Supplementary Note: Replacements at the interface between a nanobody and a DUF2141 domain-containing protein

The surface covered by the binder is a patch of target strands and loops rich in tyrosine, with acidic residues around it. The target is a DUF2141 domain-containing protein from Bacteroidota, and the binder is a nanobody, a single antibody domain that makes contact mainly through three loops (CDR1, CDR2 and CDR3). Structures and binding effects alike are computed, not measured: each effect was inferred from how a structure prediction model scored the interface. Whether any of these designs binds in reality is unknown.

Target sequence: MKIIHSLFLIIFLSVNGFAQKMIATPIGQPQIVYSENGIIVSSQLTECQNLDRDEKMTYNILTLTNNNNVPATLKMRQDSYYNDKCYTCENDEYTFTFNLGASESKQGSCYGDTNPALSVFHSMKDGYYKEVLTDLKMNIVRLN

Starting nanobody: EVQLVESGGGLVQAGGSLRLSCVASGIRLISLFAAWYRQPPGNERDWVATIFGEKLYYADSVKGRFTVSRDNAKNTLYLQMNSLEPEDTATYYCWDIERIIWGQGTLVTVSS

Structure prediction before any mutation:
Amino acid sequence: MKIIHSLFLIIFLSVNGFAQKMIATPIGQPQIVYSENGIIVSSQLTECQNLDRDEKMTYNILTLTNNNNVPATLKMRQDSYYNDKCYTCENDEYTFTFNLGASESKQGSCYGDTNPALSVFHSMKDGYYKEVLTDLKMNIVRLN
Amino acid sequence: EVQLVESGGGLVQAGGSLRLSCVASGIRLISLFAAWYRQPPGNERDWVATIFGEKLYYADSVKGRFTVSRDNAKNTLYLQMNSLEPEDTATYYCWDIERIIWGQGTLVTVSS
Repeated sequence: MKIIHSLFLIIFLSVNGFAQKMIATPIGQPQIVYSENGIIVSSQLTECQNLDRDEKMTYNILTLTNNNNVPATLKMRQDSYYNDKCYTCENDEYTFTFNLGASESKQGSCYGDTNPALSVFHSMKDGYYKEVLTDLKMNIVRLN
Repeated sequence: EVQLVESGGGLVQAGGSLRLSCVASGIRLISLFAAWYRQPPGNERDWVATIFGEKLYYADSVKGRFTVSRDNAKNTLYLQMNSLEPEDTATYYCWDIERIIWGQGTLVTVSS
């Protein structure tokens, strides 16, 4: 987290500005949304702003952590509900495989280039997109 | 990796029609919440249309002229553009809202 804080400041100053048209602003505190057998997923509600337009999109940026002393291969199912309807429940492509070393974490981002399965759309602030994430159900199976 | 590739742009006379395609790889497009944007020469990208599950949304400037559809078997999103006007001249982009991914764009030029 301390390393992310430094990168967050650098992103605002365009040092990580290779995706410099997007600003990420955390909303509230991270929430633990899965914790079992040393596998932890936290969710940070994050406003992703496109600087070229006054467009603000809100995402759940997930951090997946293997808090065990051995590597883990994980199969993660994401069931995303918008306005209480599941939009991903019947799509096998919302089952993702992750390989994590001991104590390793992986995190999504606003930029769409890093761990895209760990960035879950929540809502959009303008009036042309009205669906809001109302539930994210997660099931993780360890394969090793 | 997830990729979006737009095609179908070209030169067309005012009043004409074009159909743009956005082919997705690495994820099934029918489960994506996707949008069409356009960037007129020298201007910022403007929102055109959004598909969210079965729901369709359109910018006021294109309502009644443009239609979004998809072909699940081809993993392809379409933008049917009818009654084209010179003001529709732009590079058109497909955007994956869930994965924050843009395509490379396809140019539409509408001559008077």

Residues are numbered sequentially along each chain shown, so nanobody positions do not follow an antibody numbering scheme. In the starting model, binder F52 (CDR2) sat among target Y82, Y87, F121 and Y129, while binder F33 (CDR1) lay against Y82 and Y87. Binder K55 (CDR2) formed a salt bridge with target E131. In CDR3, binder I97 and I100 packed near target Y59, and E98 hydrogen-bonded to target Y94. Each mutant below was compared with the parent, the best design so far, and replaced it only if predicted to bind more strongly.

1. The first mutant carried F33Y in CDR1. Binding was predicted to be essentially unchanged, and the starting design remained the parent. Binder F33 had packed on target Y82 and Y87, and Y33 did the same after a small shift in pose. The likely reason is that tyrosine keeps the aromatic ring; its added hydroxyl found no hydrogen bond to the target.

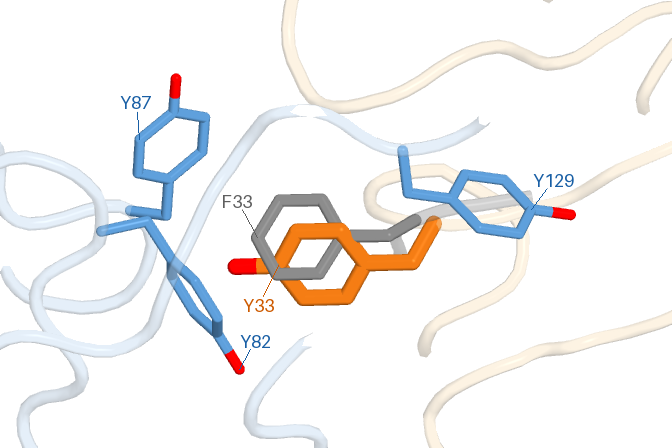
Close-up of F33Y with target Y82, Y87 and Y129; the old side chain is gray, the new one orange and the target's residues blue. Here and below, any dashes link polar atoms that lie close in one sampled model; the description keeps to bonds found in a majority of the models.

2. The replacement was L32K, also in CDR1. It was predicted to weaken binding, so the parent was kept. Binder L32 had only grazed target Y94, and the lysine mutant could not be placed reliably on the target, leaving no trustworthy contacts to compare. One possible reason is that a charged side chain is poorly suited to a spot where a greasy one had rested.

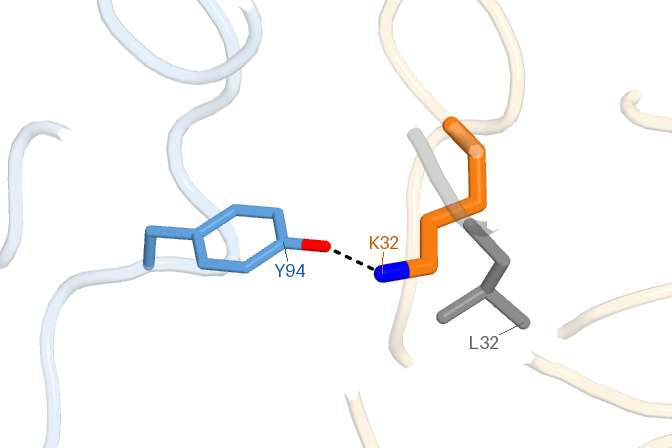
Close-up of L32K in CDR1, with target Y94.

3. This mutant combined F52Y in CDR2 with I100V in CDR3. The pair was predicted to weaken binding greatly, and the parent stood. Binder F52 had packed on target Y82, Y87, F121, Y129 and E131, and I100 on Y59 and C110. The model gave no dependable placement for the mutant, so its contacts cannot explain the loss. Valine is smaller than isoleucine and tyrosine more polar than phenylalanine, but the two effects were not separated.

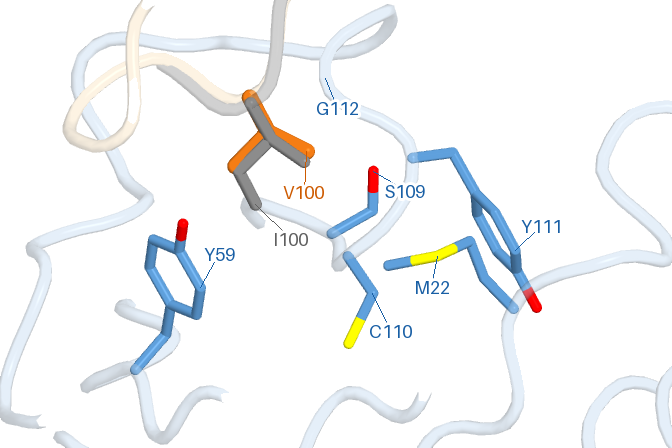
Close-up of I100V, laid onto the earlier design's pose, with target M22, Y59, S109, C110, Y111 and G112.

4. At the same CDR3 position, I100Q was tried alone. This replacement was predicted to strengthen binding, and the mutant became the parent. Q100 kept the packing of I100 on target Y59 and C110, and its side chain added a hydrogen bond to the backbone of target S109. That polar contact, gained without losing the packing, is the probable source of the improvement.

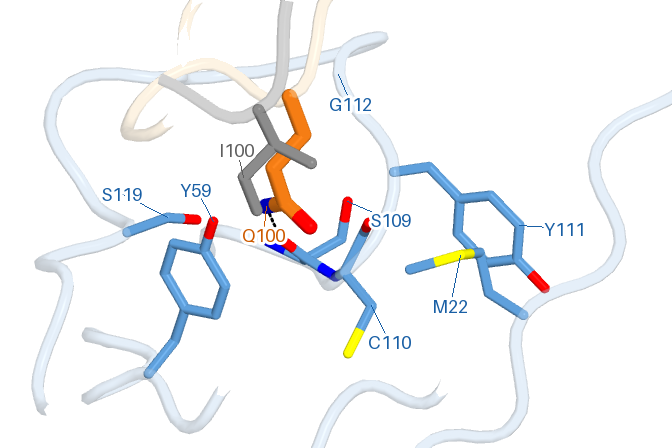
Close-up of I100Q with target M22, Y59, S109, C110, Y111, G112 and S119.

5. G53E in CDR2 and E98I in CDR3 were made together. Binding was predicted to weaken, and the parent was retained. Binder G53 had hardly touched the target, whereas E53 formed a salt bridge with target K85 and a hydrogen bond to Y87. I98 packed on target Y82, Y87 and Y94 but gave up E98's hydrogen bond to Y94. The pose also moved, and R28 and F33 each lost a contact. The new salt bridge evidently did not make up for the other changes, though the share of each replacement is unknown.

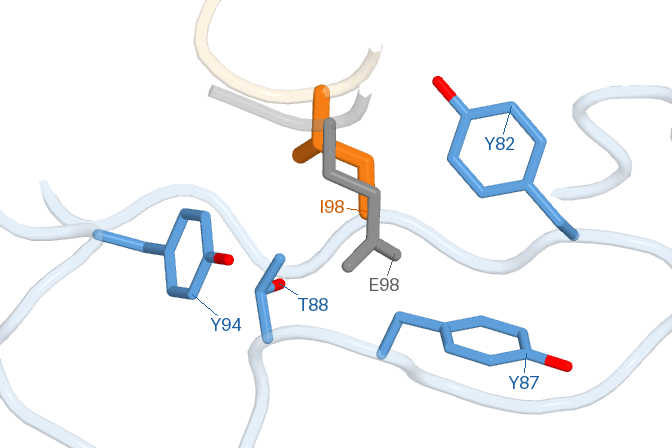
Close-up of E98I, with the old binder laid onto the new pose, beside target Y82, Y87, T88 and Y94.

6. L29W in CDR1 was paired with Y57R in CDR2. The prediction showed no meaningful change in binding, and the parent was not replaced. Binder L29 had lain at the margin of target N91 and E93, and W29 made equally little contact, near E93 alone. Binder Y57 had hydrogen-bonded to target E131; R57 formed a salt bridge with it instead and packed on K130. Exchanging one polar contact for another may explain the even result.

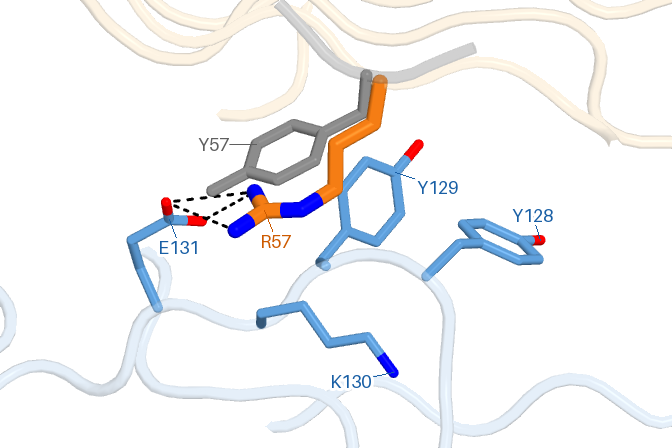
Close-up of Y57R with target Y128, Y129, K130 and E131.

7. Two neighbors in CDR1 were changed, L29R and I30H. Together they were predicted to strengthen binding, and this mutant became the parent. Where L29 had made only marginal contact, R29 hydrogen-bonded to target N91 and packed on E93. Neither I30 nor H30 held a steady contact. A positive charge beside the acidic E93 is a reasonable explanation, but the model did not test R29 without H30.

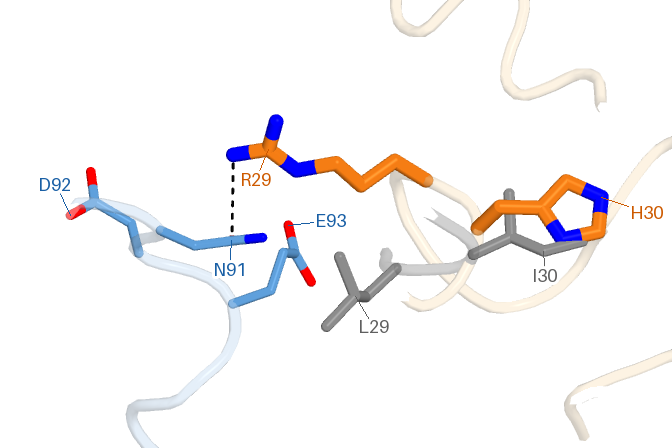
Close-up of L29R and I30H, with the old binder laid onto the new pose, beside target N91, D92 and E93.

8. K55L replaced a lysine in CDR2. It was predicted to weaken binding greatly, and the parent remained in place. K55 had formed a salt bridge with target E131; L55 still packed on that residue but could not pair with its charge. Binder L32 also lost its packing on target Y94. Since this was a single replacement, the large loss can be assigned to it, most likely through the missing charge pair.

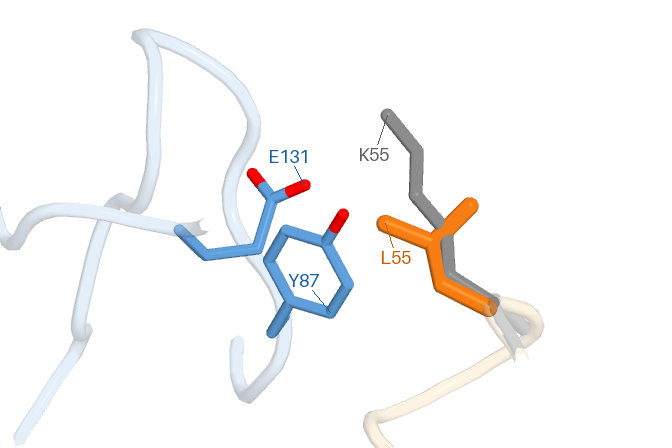
Close-up of K55L with target Y87 and E131.

9. Y57R was made again, this time alone and on the newer parent. Predicted binding was again much the same, and the parent did not change. As before, the hydrogen bond from binder Y57 to target E131 gave way to a salt bridge from R57, with packing on K130 kept. Either side chain seems able to satisfy E131 from this position.

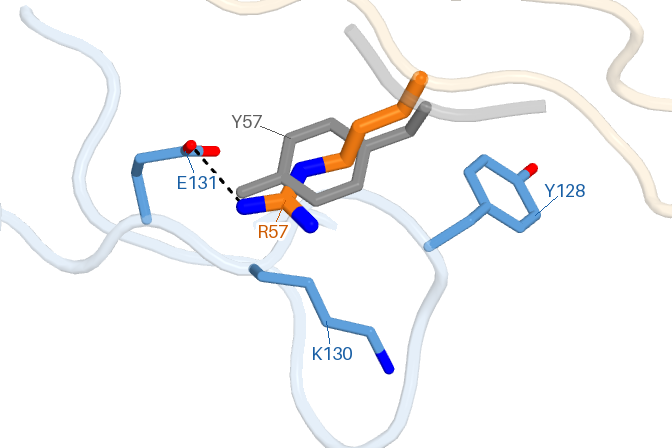
Close-up of Y57R with target Y128, K130 and E131.

10. L32F in CDR1 was combined with G53R in CDR2. A large predicted weakening followed, so the parent was kept. L32 had packed on target Y94, whereas F32 moved onto Y82 and Y87. Binder F33 left those two tyrosines for F121 and Y129, and R29 lost E93. R53 packed on Y87. The bulkier F32 may have displaced F33, but the pair does not show which replacement did the harm.

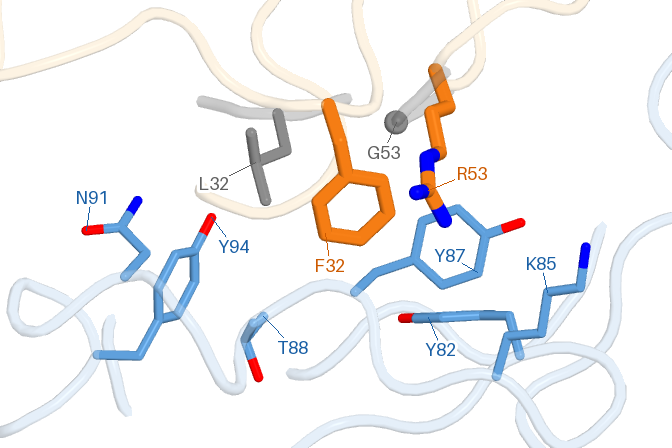
Close-up of L32F and G53R with target Y82, K85, Y87, T88, N91 and Y94.

11. The replacements were R29I in CDR1 and G53S in CDR2. The pair was predicted to weaken binding, and the parent carried on. I29 lost both the hydrogen bond to target N91 and the packing on E93 that R29 had provided. S53 packed on target Y87, and binder S31 picked up hydrogen bonds to N91 and Y94. Loss of the charged, polar side chain at 29 fits the result, although G53S could have contributed.

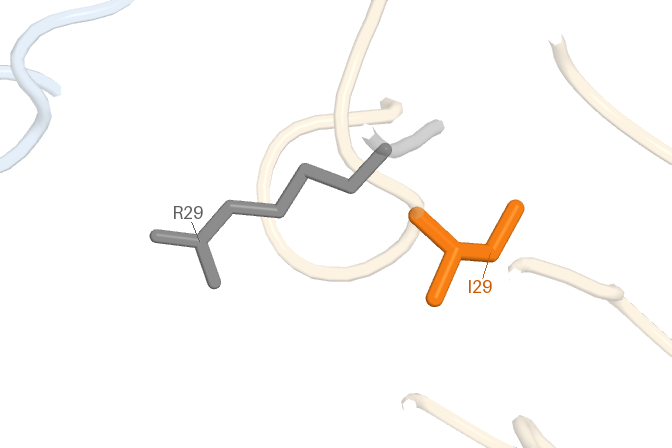
Close-up of R29I, with the old binder laid onto the new pose; no target residue is close enough to be drawn.

12. F52I was tested alone in CDR2. It was predicted to leave binding about level, and the parent was unchanged. F52 had packed on target Y82, Y87, F121 and E131; I52 kept Y87 and E131, gained Y129, and lost Y82 and F121. Isoleucine is smaller and not aromatic, yet it remained a greasy side chain in a largely aromatic pocket, which may be why little changed.

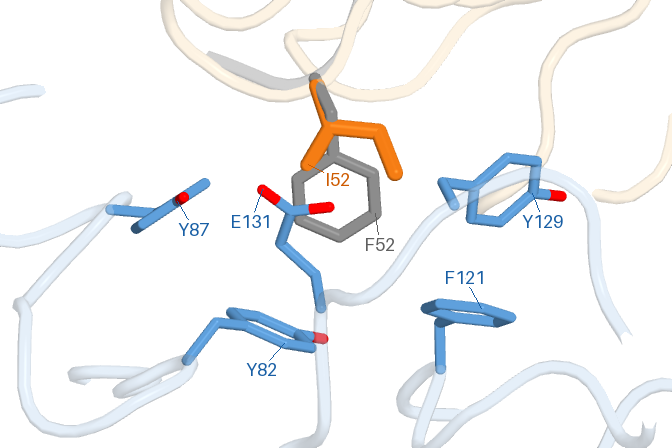
Close-up of F52I with target Y82, Y87, F121, Y129 and E131.

13. This mutant carried I97G and R99Y, both in CDR3. Binding was predicted to strengthen, and it became the parent. G97 lost the packing of I97 on target F121 and Y129 but kept the backbone hydrogen bond to Y59. Y99 packed on target P116, as R99 had. An aromatic ring against proline is usually favorable, so R99Y may have helped, but the two replacements were never separated.

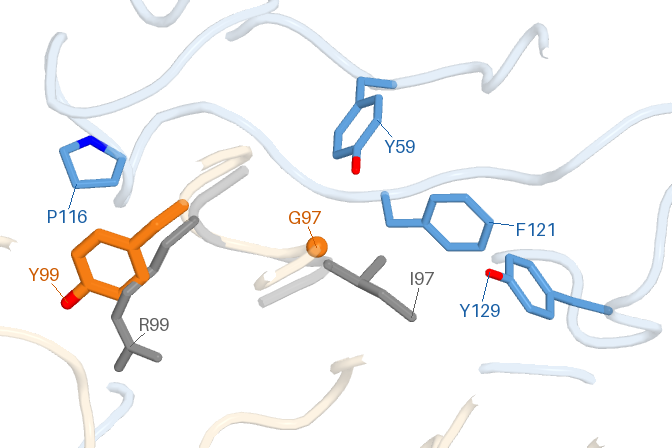
Close-up of I97G and R99Y with target Y59, P116, F121 and Y129.

14. K55L returned, now together with E98D in CDR3. The mutant was predicted to bind less strongly, and the parent was kept. L55 again packed on target E131 without the salt bridge. D98 kept the hydrogen bond to target Y94 but lost the packing, as might be expected of a shorter side chain. The missing charge pair agrees with the earlier K55L result, while the effect of E98D remains unresolved.

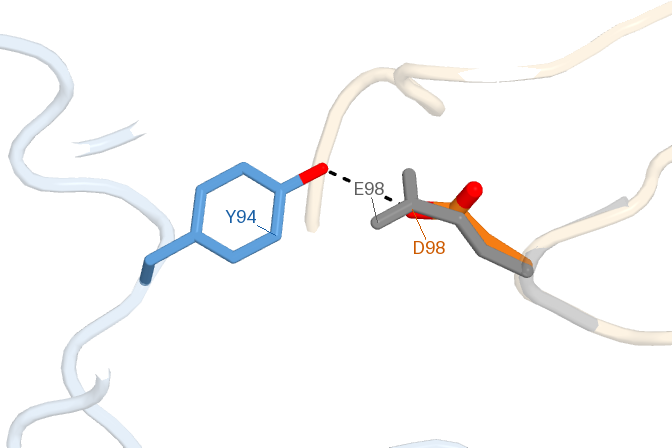
Close-up of E98D with target Y94.

15. A34L was placed in CDR1. This single replacement was predicted to strengthen binding, and the mutant became the parent. Neither A34 nor L34 had a steady contact with the target, so the contacts do not explain the gain. The larger side chain might act indirectly, by supporting the binder's own loop.

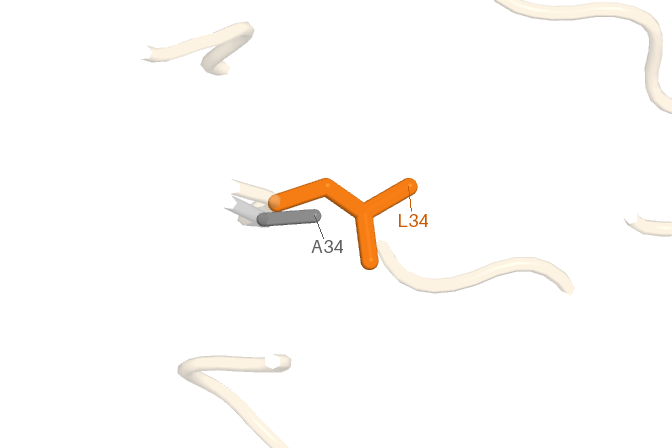
Close-up of A34L in CDR1; no target residue is close enough to be drawn.

16. R28Y in CDR1 was joined by F52M in CDR2. The combination was predicted to weaken binding, leaving the parent as it was. Both R28 and Y28 sat only at the edge of target E93. M52 kept the packing of F52 on target Y82, F121 and E131 but lost Y87. Either the lost positive charge near E93 or the lost aromatic ring could be responsible.

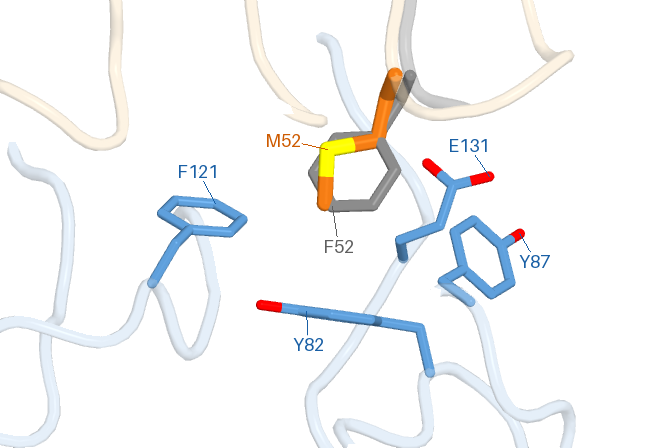
Close-up of F52M with target Y82, Y87, F121 and E131.

17. T50S in CDR2 was made with G97E in CDR3. Weaker binding was predicted, and the parent was retained. S50 still packed on target Y129 but lost T50's hydrogen bond to it. E97 formed a salt bridge with target R53, packed on M57 and Y59, and kept the backbone hydrogen bond to Y59. These gains did not bring a better prediction, and the contacts do not show why.

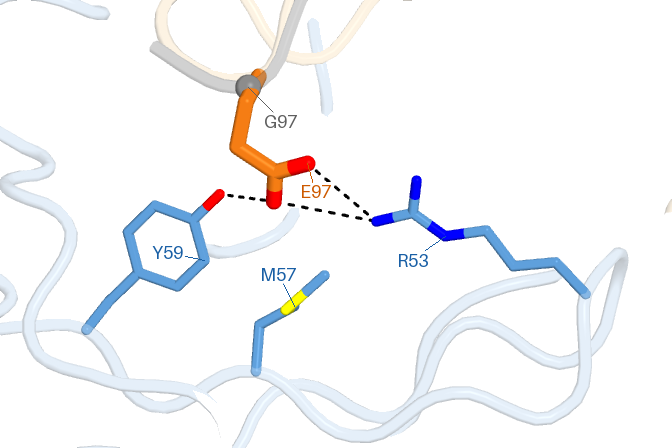
Close-up of G97E with target R53, M57 and Y59.

The best design overall was therefore the A34L mutant, which also carried I100Q, L29R, I30H, I97G and R99Y. It was predicted to bind far more strongly than the starting design, with a confidently modelled interface.

Best nanobody: EVQLVESGGGLVQAGGSLRLSCVASGIRRHSLFLAWYRQPPGNERDWVATIFGEKLYYADSVKGRFTVSRDNAKNTLYLQMNSLEPEDTATYYCWDGEYQIWGQGTLVTVSS

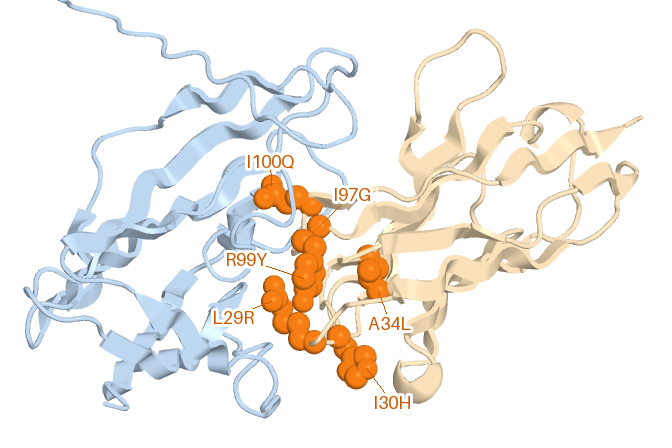
The whole final complex, with the target pale blue, the binder pale orange and the side chains that differ from the start shown as orange spheres.

Taken together, the predictions favor a binder that sets greasy and aromatic side chains against the target's tyrosines and places charged or polar groups at the edges. Binder position 33 suits an aromatic ring, and phenylalanine and tyrosine scored alike. Position 52 accepts phenylalanine or isoleucine; tyrosine and methionine appeared only in weaker pairs, so their own effects are uncertain. At position 32, leucine is the safest choice: lysine was unfavorable alone, and phenylalanine was unfavorable alongside G53R.

Near target E93 and N91, arginine at 29 looks useful, though it was always tested with a second change. Near E131, lysine at 55 is worth keeping, since leucine was costly alone and again unfavorable in a pair; even so, the final model showed no K55 contact, so its role there is less sure. Position 57 can carry tyrosine or arginine.

In CDR3, position 100 favors glutamine, which packs on Y59 and C110 while bonding to the backbone of S109. Glycine at 97 and tyrosine at 99 were favorable as a pair, and glutamate at 98 holds Y94, although its replacements were never tested alone. Leucine at 34 helped without touching the target.

What the predictions advise against is removing the charge at 55, putting a charge at 32, or assuming that a new salt bridge will pay for itself: those formed by E53 and E97 both came in mutants predicted to bind less strongly.